# Shaping a nanobody against an Smr domain

A tyrosine on a helix is the most distinctive residue of this binding site, offering a broad ring beside small hydrophobic and charged side chains. It belongs to the target, an Smr domain-containing protein from Chloroflexota. Every structure and binding effect described here comes from computation rather than experiment.

Target sequence: MYDNGRGQADELRLRHLTVDEALPLLDRFLHDAYVDGLTHARIIHGKGTGTLRETVRRELKKHPLVKSFRPGQNREGGEGVTVVEFTES

Starting nanobody: QVQLVESGGGLVQPGGSLRLSCVASGFDDSGYFSPASGWFRQAPGKEREGLSRIIDIRGPKTSYSDSVKGRFTISRDNAKNTVYLQMNSLKPEDTAVYYCARSRGLLYPDPEYWYWGQGTQVTVSS

Numbering runs sequentially along each chain, with no antibody scheme. At the start, the binder's CDR2 loop covers that tyrosine, target Y34, and the target loop holding P64 and L65. CDR1 meets target R28, H31 and D32, while CDR3 reaches target L23, P24 and D27. Each mutant is compared with the template, meaning the best design so far, and all swaps are in the binder.

## CDR3 beside target D27

Q: What happens with L106M and L107N, neighbours in CDR3?

A: The mutant is expected to be a weaker binder. In the template, L106 only grazes target D27, while L107 lies against target D27, H63 and P64 and hydrogen-bonds to D27 through its backbone. The mutant cannot be placed reliably, but polar asparagine may be a poor substitute for leucine here.

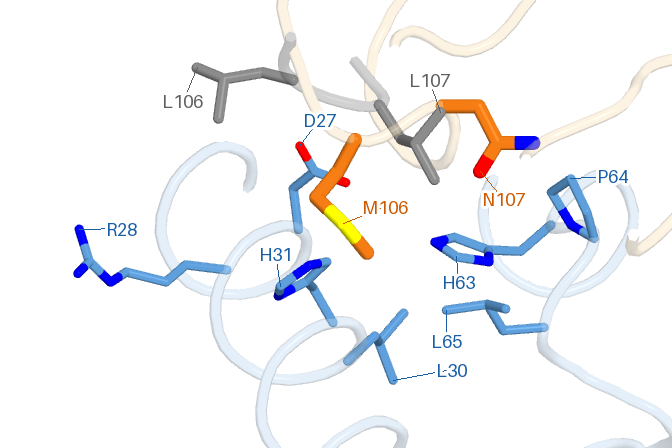
L106M and L107N near target D27, H63 and P64, with old side chains in gray, new ones in orange and target residues in blue. Here and below, any dashes link polar atoms that lie close in one sampled model; the text goes by what most predictions agree on, which may be fewer bonds.

Q: How does Y32L in CDR1 fare with L107H in CDR3?

A: A weaker binder is expected, with an uncertain position on the target. Binder Y32 rests on target H31 and D32 and hydrogen-bonds to D32, which a leucine side chain cannot do. Histidine also makes position 107 more polar, so either swap could be responsible.

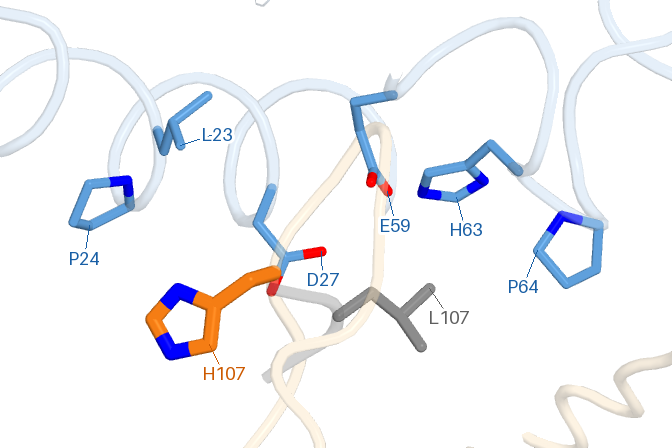
L107H beside target D27, H63 and P64.

Q: What about T62L in CDR2 with L107Q in CDR3?

A: This too is expected to be a weaker binder. Binder T62 only brushes target P64, and the new contacts are unresolved. All three polar replacements for L107 accompany a predicted loss, suggesting a preference for a hydrophobic side chain, though none is tested alone.

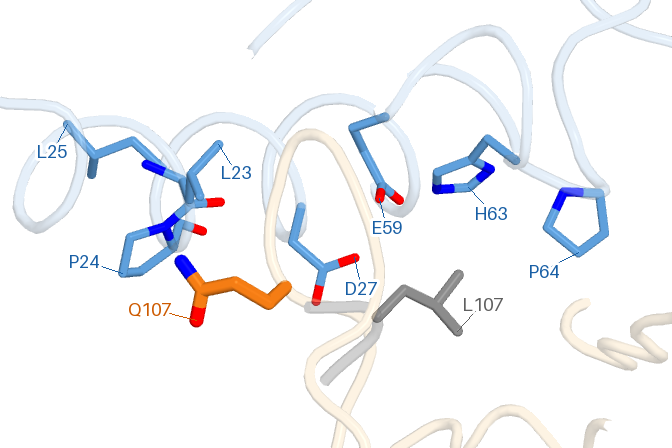
L107Q near target D27, E59, H63 and P64.

## CDR2 around target Y34

Q: What comes of R58F in CDR2 and P109Y in CDR3?

A: The pair is expected to give a weaker binder. Binder R58 lies on target Y34 and hydrogen-bonds to its backbone, while P109 touches target L23. Phenylalanine has no side-chain donor for such a bond, but without a dependable model the cause stays open.

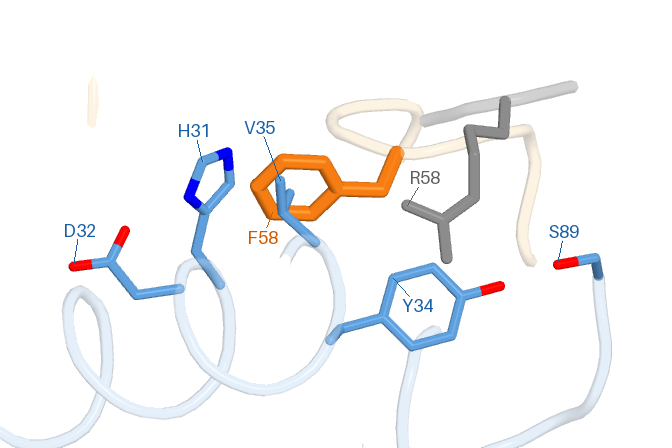
R58F beside target Y34, V35 and S89.

Q: How do Y32D in CDR1 and R58Q in CDR2 compare with the template?

A: They are expected to make a weaker binder, and its placement is unclear. Aspartate removes the ring that rests on target H31 and could repel target D32. Glutamine can hydrogen-bond, but may be too short to reach the backbone of target Y34.

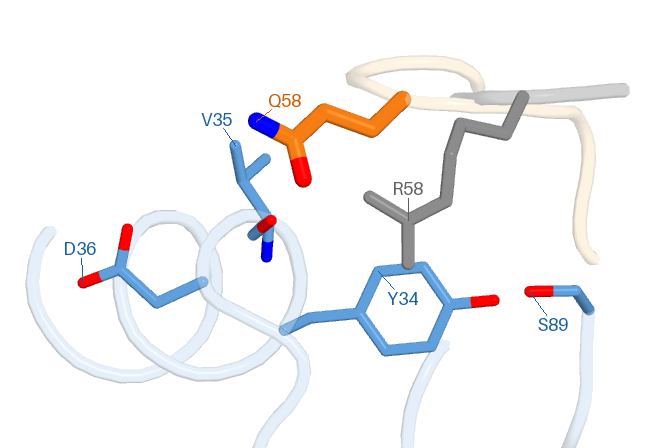
R58Q near target Y34, V35 and D36.

Q: What follows from I57W in CDR2 with Y108F in CDR3?

A: The expected result is a weaker binder. Binder I57 nestles among target Y34, V35 and L65, and Y108 covers target L23 and P24. No trustworthy arrangement emerges for the mutant. Tryptophan may be too bulky for isoleucine's niche, although the hydroxyl lost at 108 could also matter.

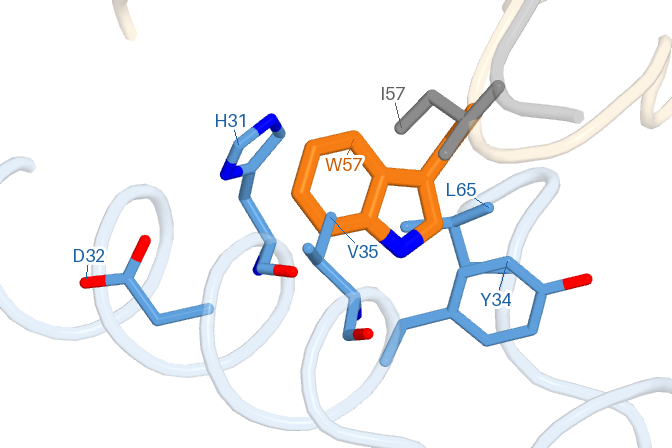
I57W among target Y34, V35 and L65.

## The helical face and its charged edge

Q: What do L106K and P109F do in CDR3?

A: The mutant is expected to be a stronger binder and becomes the template. Lysine, like leucine, only skims target D27, and position 109 trades its contact with target L23 for a light touch on E59. Elsewhere, binder Y32 gains a hydrogen bond to target R28, F33 meets target D27, and L107 leaves target H63. The swapped residues' own contacts do not explain the result, though removing proline may let the loop settle differently.

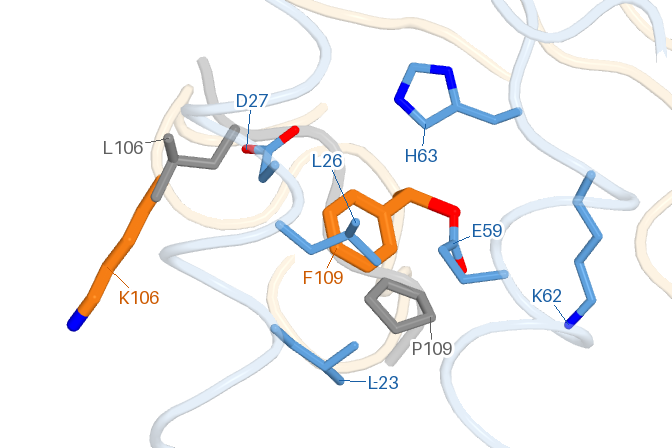
P109F and L106K near target L23, D27 and E59.

Q: What is the effect of R53D in CDR2 with D110H in CDR3?

A: A much weaker binder is expected, with no reliable placement. Binder R53 forms a salt bridge with target E59 and lies along target K62 and P64, whereas D110 has no lasting contact. Aspartate at 53 would shorten that reach and face E59 with a like charge, a plausible but unproven cause.

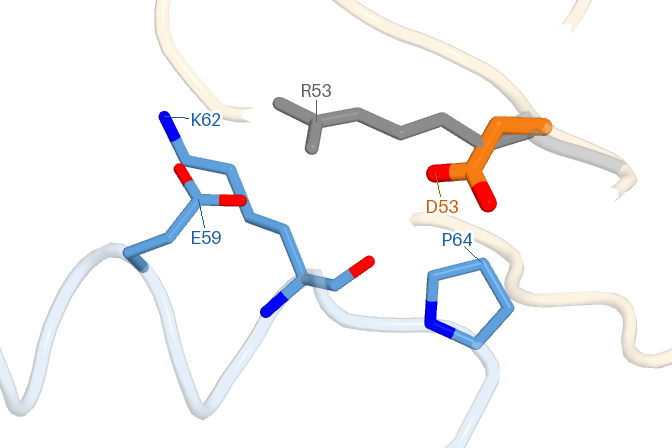
R53D beside target E59, K62 and P64.

Q: How does CDR1 respond to F33Y and A36V?

A: This mutant is expected to be a stronger binder, and both swaps are kept. The ring at 33 stays on target R28 and H31 but leaves D27, and neither residue at 36 holds a target contact. Binder R58 gains a hydrogen bond to target S89 and I57 closes on target V35, while Y32 loses target R28. The benefit may be indirect and cannot be assigned to either swap.

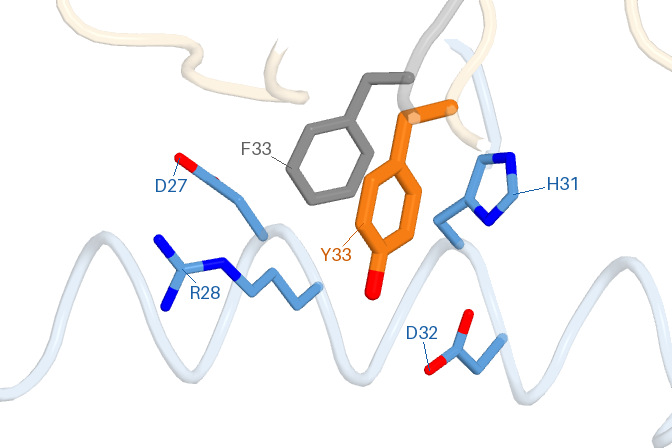
F33Y near target D27, R28, H31 and D32.

Q: What if CDR3 takes K106L and P111E?

A: The result is expected to be a stronger binder and is the new template. Neither old residue has a steady contact in the preceding model. The restored leucine lies against target D27 and R28, the glutamate forms a salt bridge with target K62, and binder S34 adds a backbone hydrogen bond to target H31. Both packing and charge pairing may contribute.

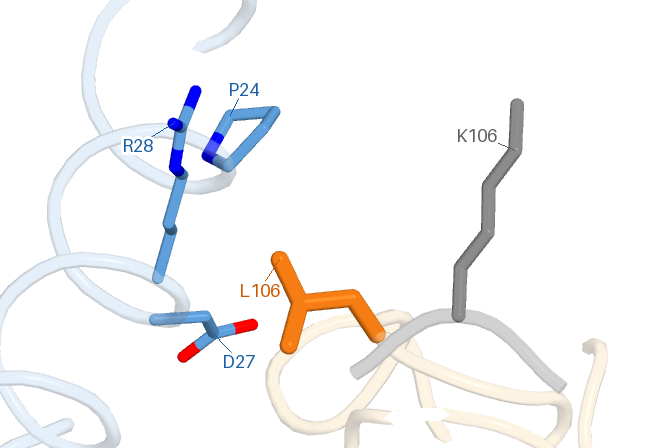
K106L beside target P24, D27 and R28.

## Target L23 and P24, and the CDR2 flank

Q: Where do R58I in CDR2 and F109Y in CDR3 lead?

A: Together they are expected to make a much weaker binder. In the template, R58 hydrogen-bonds to target S89 and the backbone of Y34 and V35. Binder F109 now covers target L23 and P24, with its backbone bonded to D27. The mutant's contacts are uncertain, but isoleucine cannot supply arginine's side-chain hydrogen bonds, while tyrosine adds only a hydroxyl.

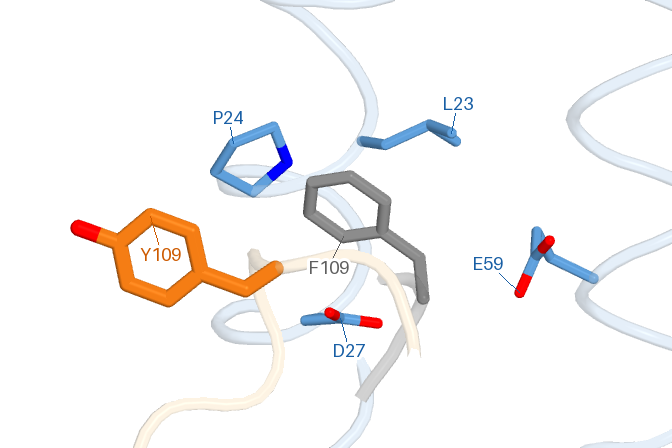
F109Y near target L23, P24 and D27.

Q: What does F109P do alone in CDR3?

A: Restoring proline is expected to give a weaker binder. It keeps target L23 but loses P24 and the bond to D27, consistent with its small ring and missing backbone NH. Binder S34, L106 and Y108 also lose contacts with target H31, R28 and D27, respectively. This single swap shows a predicted preference for phenylalanine over proline.

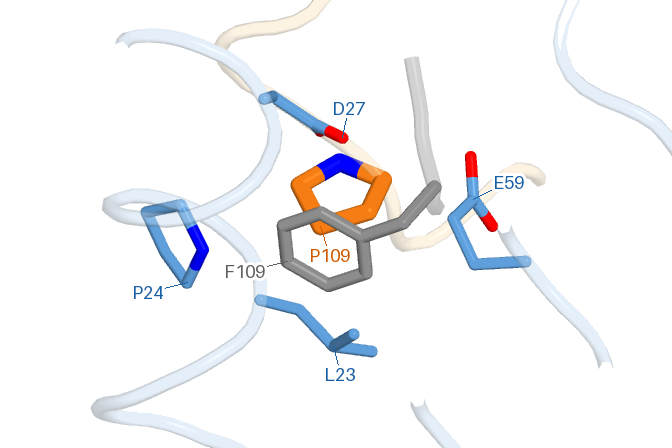
F109P beside target L23, P24 and D27.

Q: How about Y33W in CDR1 with K61S in CDR2?

A: The mutant is expected to be a far weaker binder. Binder K61 stretches across target Y34, P64, L65, T87 and S89, which serine scarcely reaches. Tryptophan keeps target H31 but loses R28, and binder R58 loses its bond to target V35. Lysine's long chain probably fills useful space, though the larger ring at 33 may share the blame.

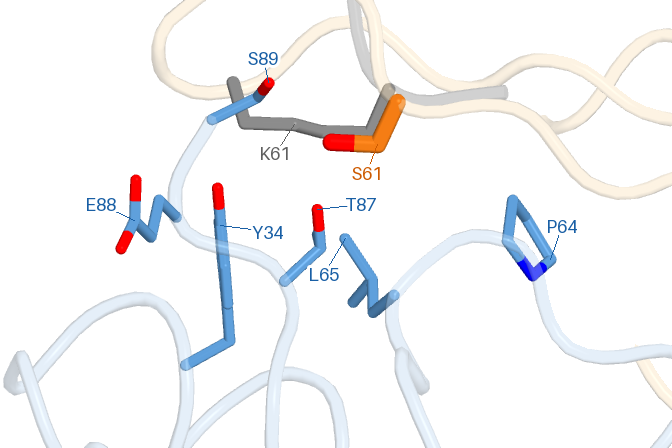
K61S among target Y34, P64, L65, T87 and S89.

Q: What results from K61R in CDR2 and Y108S in CDR3?

A: Again a far weaker binder is expected, and its geometry is unresolved. Arginine keeps the charge of binder K61, but its broad tip may fit poorly between target Y34 and L65. Serine removes the ring of Y108, a residue that now rests on target D27 and bonds to it through the backbone. Either change could be costly.

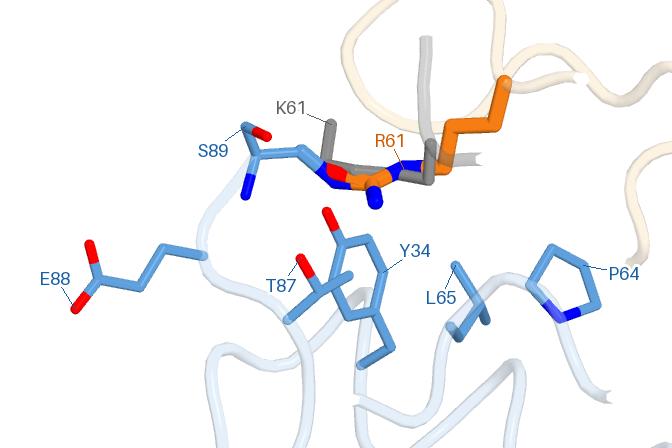
K61R near target Y34, L65, T87 and S89.

Q: What happens when R53L in CDR2 accompanies F109I in CDR3?

A: The combination is expected to be a much weaker binder. Leucine removes a like charge near target K62, but also stops lying against it and keeps only P64. Isoleucine holds target L23 while losing P24 and the backbone bond to D27. The lost contacts seem to outweigh any relief from repulsion.

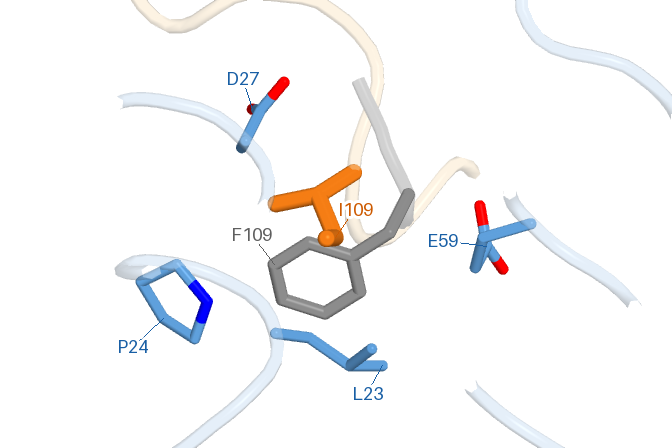
F109I beside target L23, P24 and D27.

Q: What does F109Y do by itself in CDR3?

A: It is expected to give a stronger binder and is carried forward. Tyrosine keeps target L23, P24 and the backbone bond to D27, and now also presses against D27, which may explain the gain. Binder L106 picks up target H31, while Y33 leaves target R28. Since F109Y with R58I is predicted to be far weaker on the same template, that loss points to R58I.

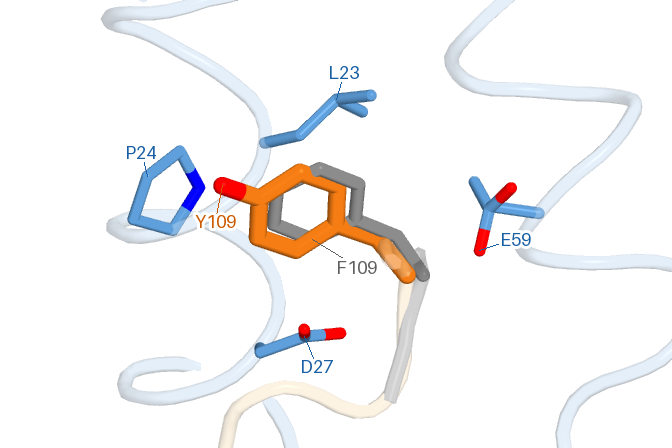
F109Y with target L23, P24, D27 and E59.

Q: How does CDR2 respond to R53Y and I57V?

A: A much weaker binder is expected. Tyrosine at 53 keeps target K62 but loses P64, and the shorter valine keeps target Y34 and L65 but loses V35. Despite some new contacts elsewhere, binder Y109 comes away from target P24 and D27, suggesting that changes in CDR2 can unsettle CDR3.

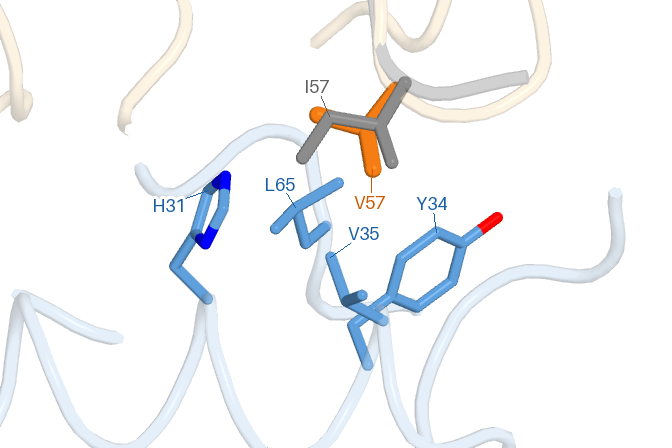
I57V among target Y34, V35 and L65.

Q: What is the effect of Y109L in CDR3?

A: Leucine is expected to make a far weaker binder. It keeps the contact and backbone bond with target D27, but shifts from L23 and P24 to L26 and E59. A hydrophobic side chain alone appears insufficient: among the resolved models, only the aromatic rings at 109 span both target L23 and P24.

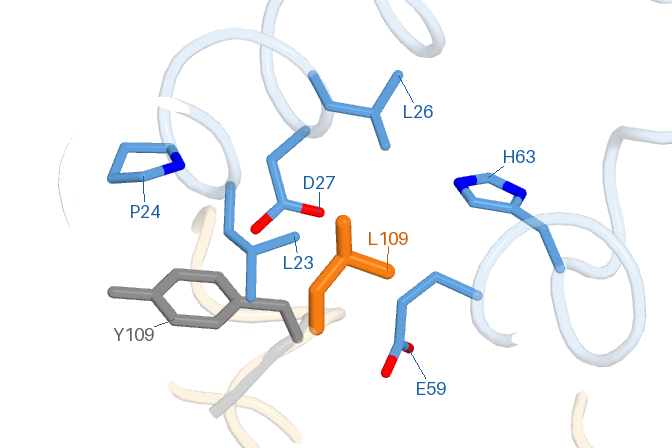
Y109L near target L23, P24, L26, D27 and E59.

## The whole interface

The best design carries F33Y, A36V, P109Y and P111E, and is expected to be a much stronger binder than the start. Its interface is modelled with confidence.

Final sequence: QVQLVESGGGLVQPGGSLRLSCVASGFDDSGYYSPVSGWFRQAPGKEREGLSRIIDIRGPKTSYSDSVKGRFTISRDNAKNTVYLQMNSLKPEDTAVYYCARSRGLLYYDEEYWYWGQGTQVTVSS

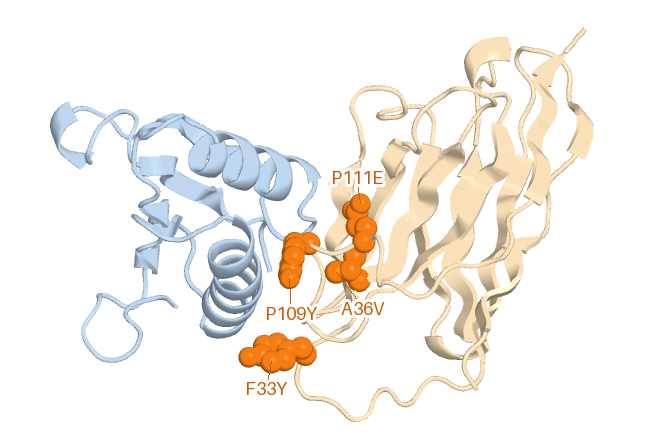
The final complex, with the target in pale blue, the binder in pale orange and the side chains that differ from the start as orange spheres.

In CDR3, the predictions most clearly favor an aromatic residue at 109, preferably tyrosine, covering target L23 and P24 with its backbone bonded to D27. Paired swaps also support L106 against target R28 and H31, Y108 on target D27, and E111 opposite target K62. In CDR1, the favored design sets Y32 and Y33 against target H31.

In CDR2, the predictions favor the starting side chains: R53 along target K62 and P64, I57 among target Y34, V35 and L65, R58 bonded to the target backbone at Y34 and V35, and K61 reaching from target Y34 to S89.

They disfavor proline or leucine at binder position 109 and the loss of arginine at 58. With less certainty, because the swaps come in pairs, they also argue against polar residues at 107, resizing 57, and shortening 53, 61 or 108.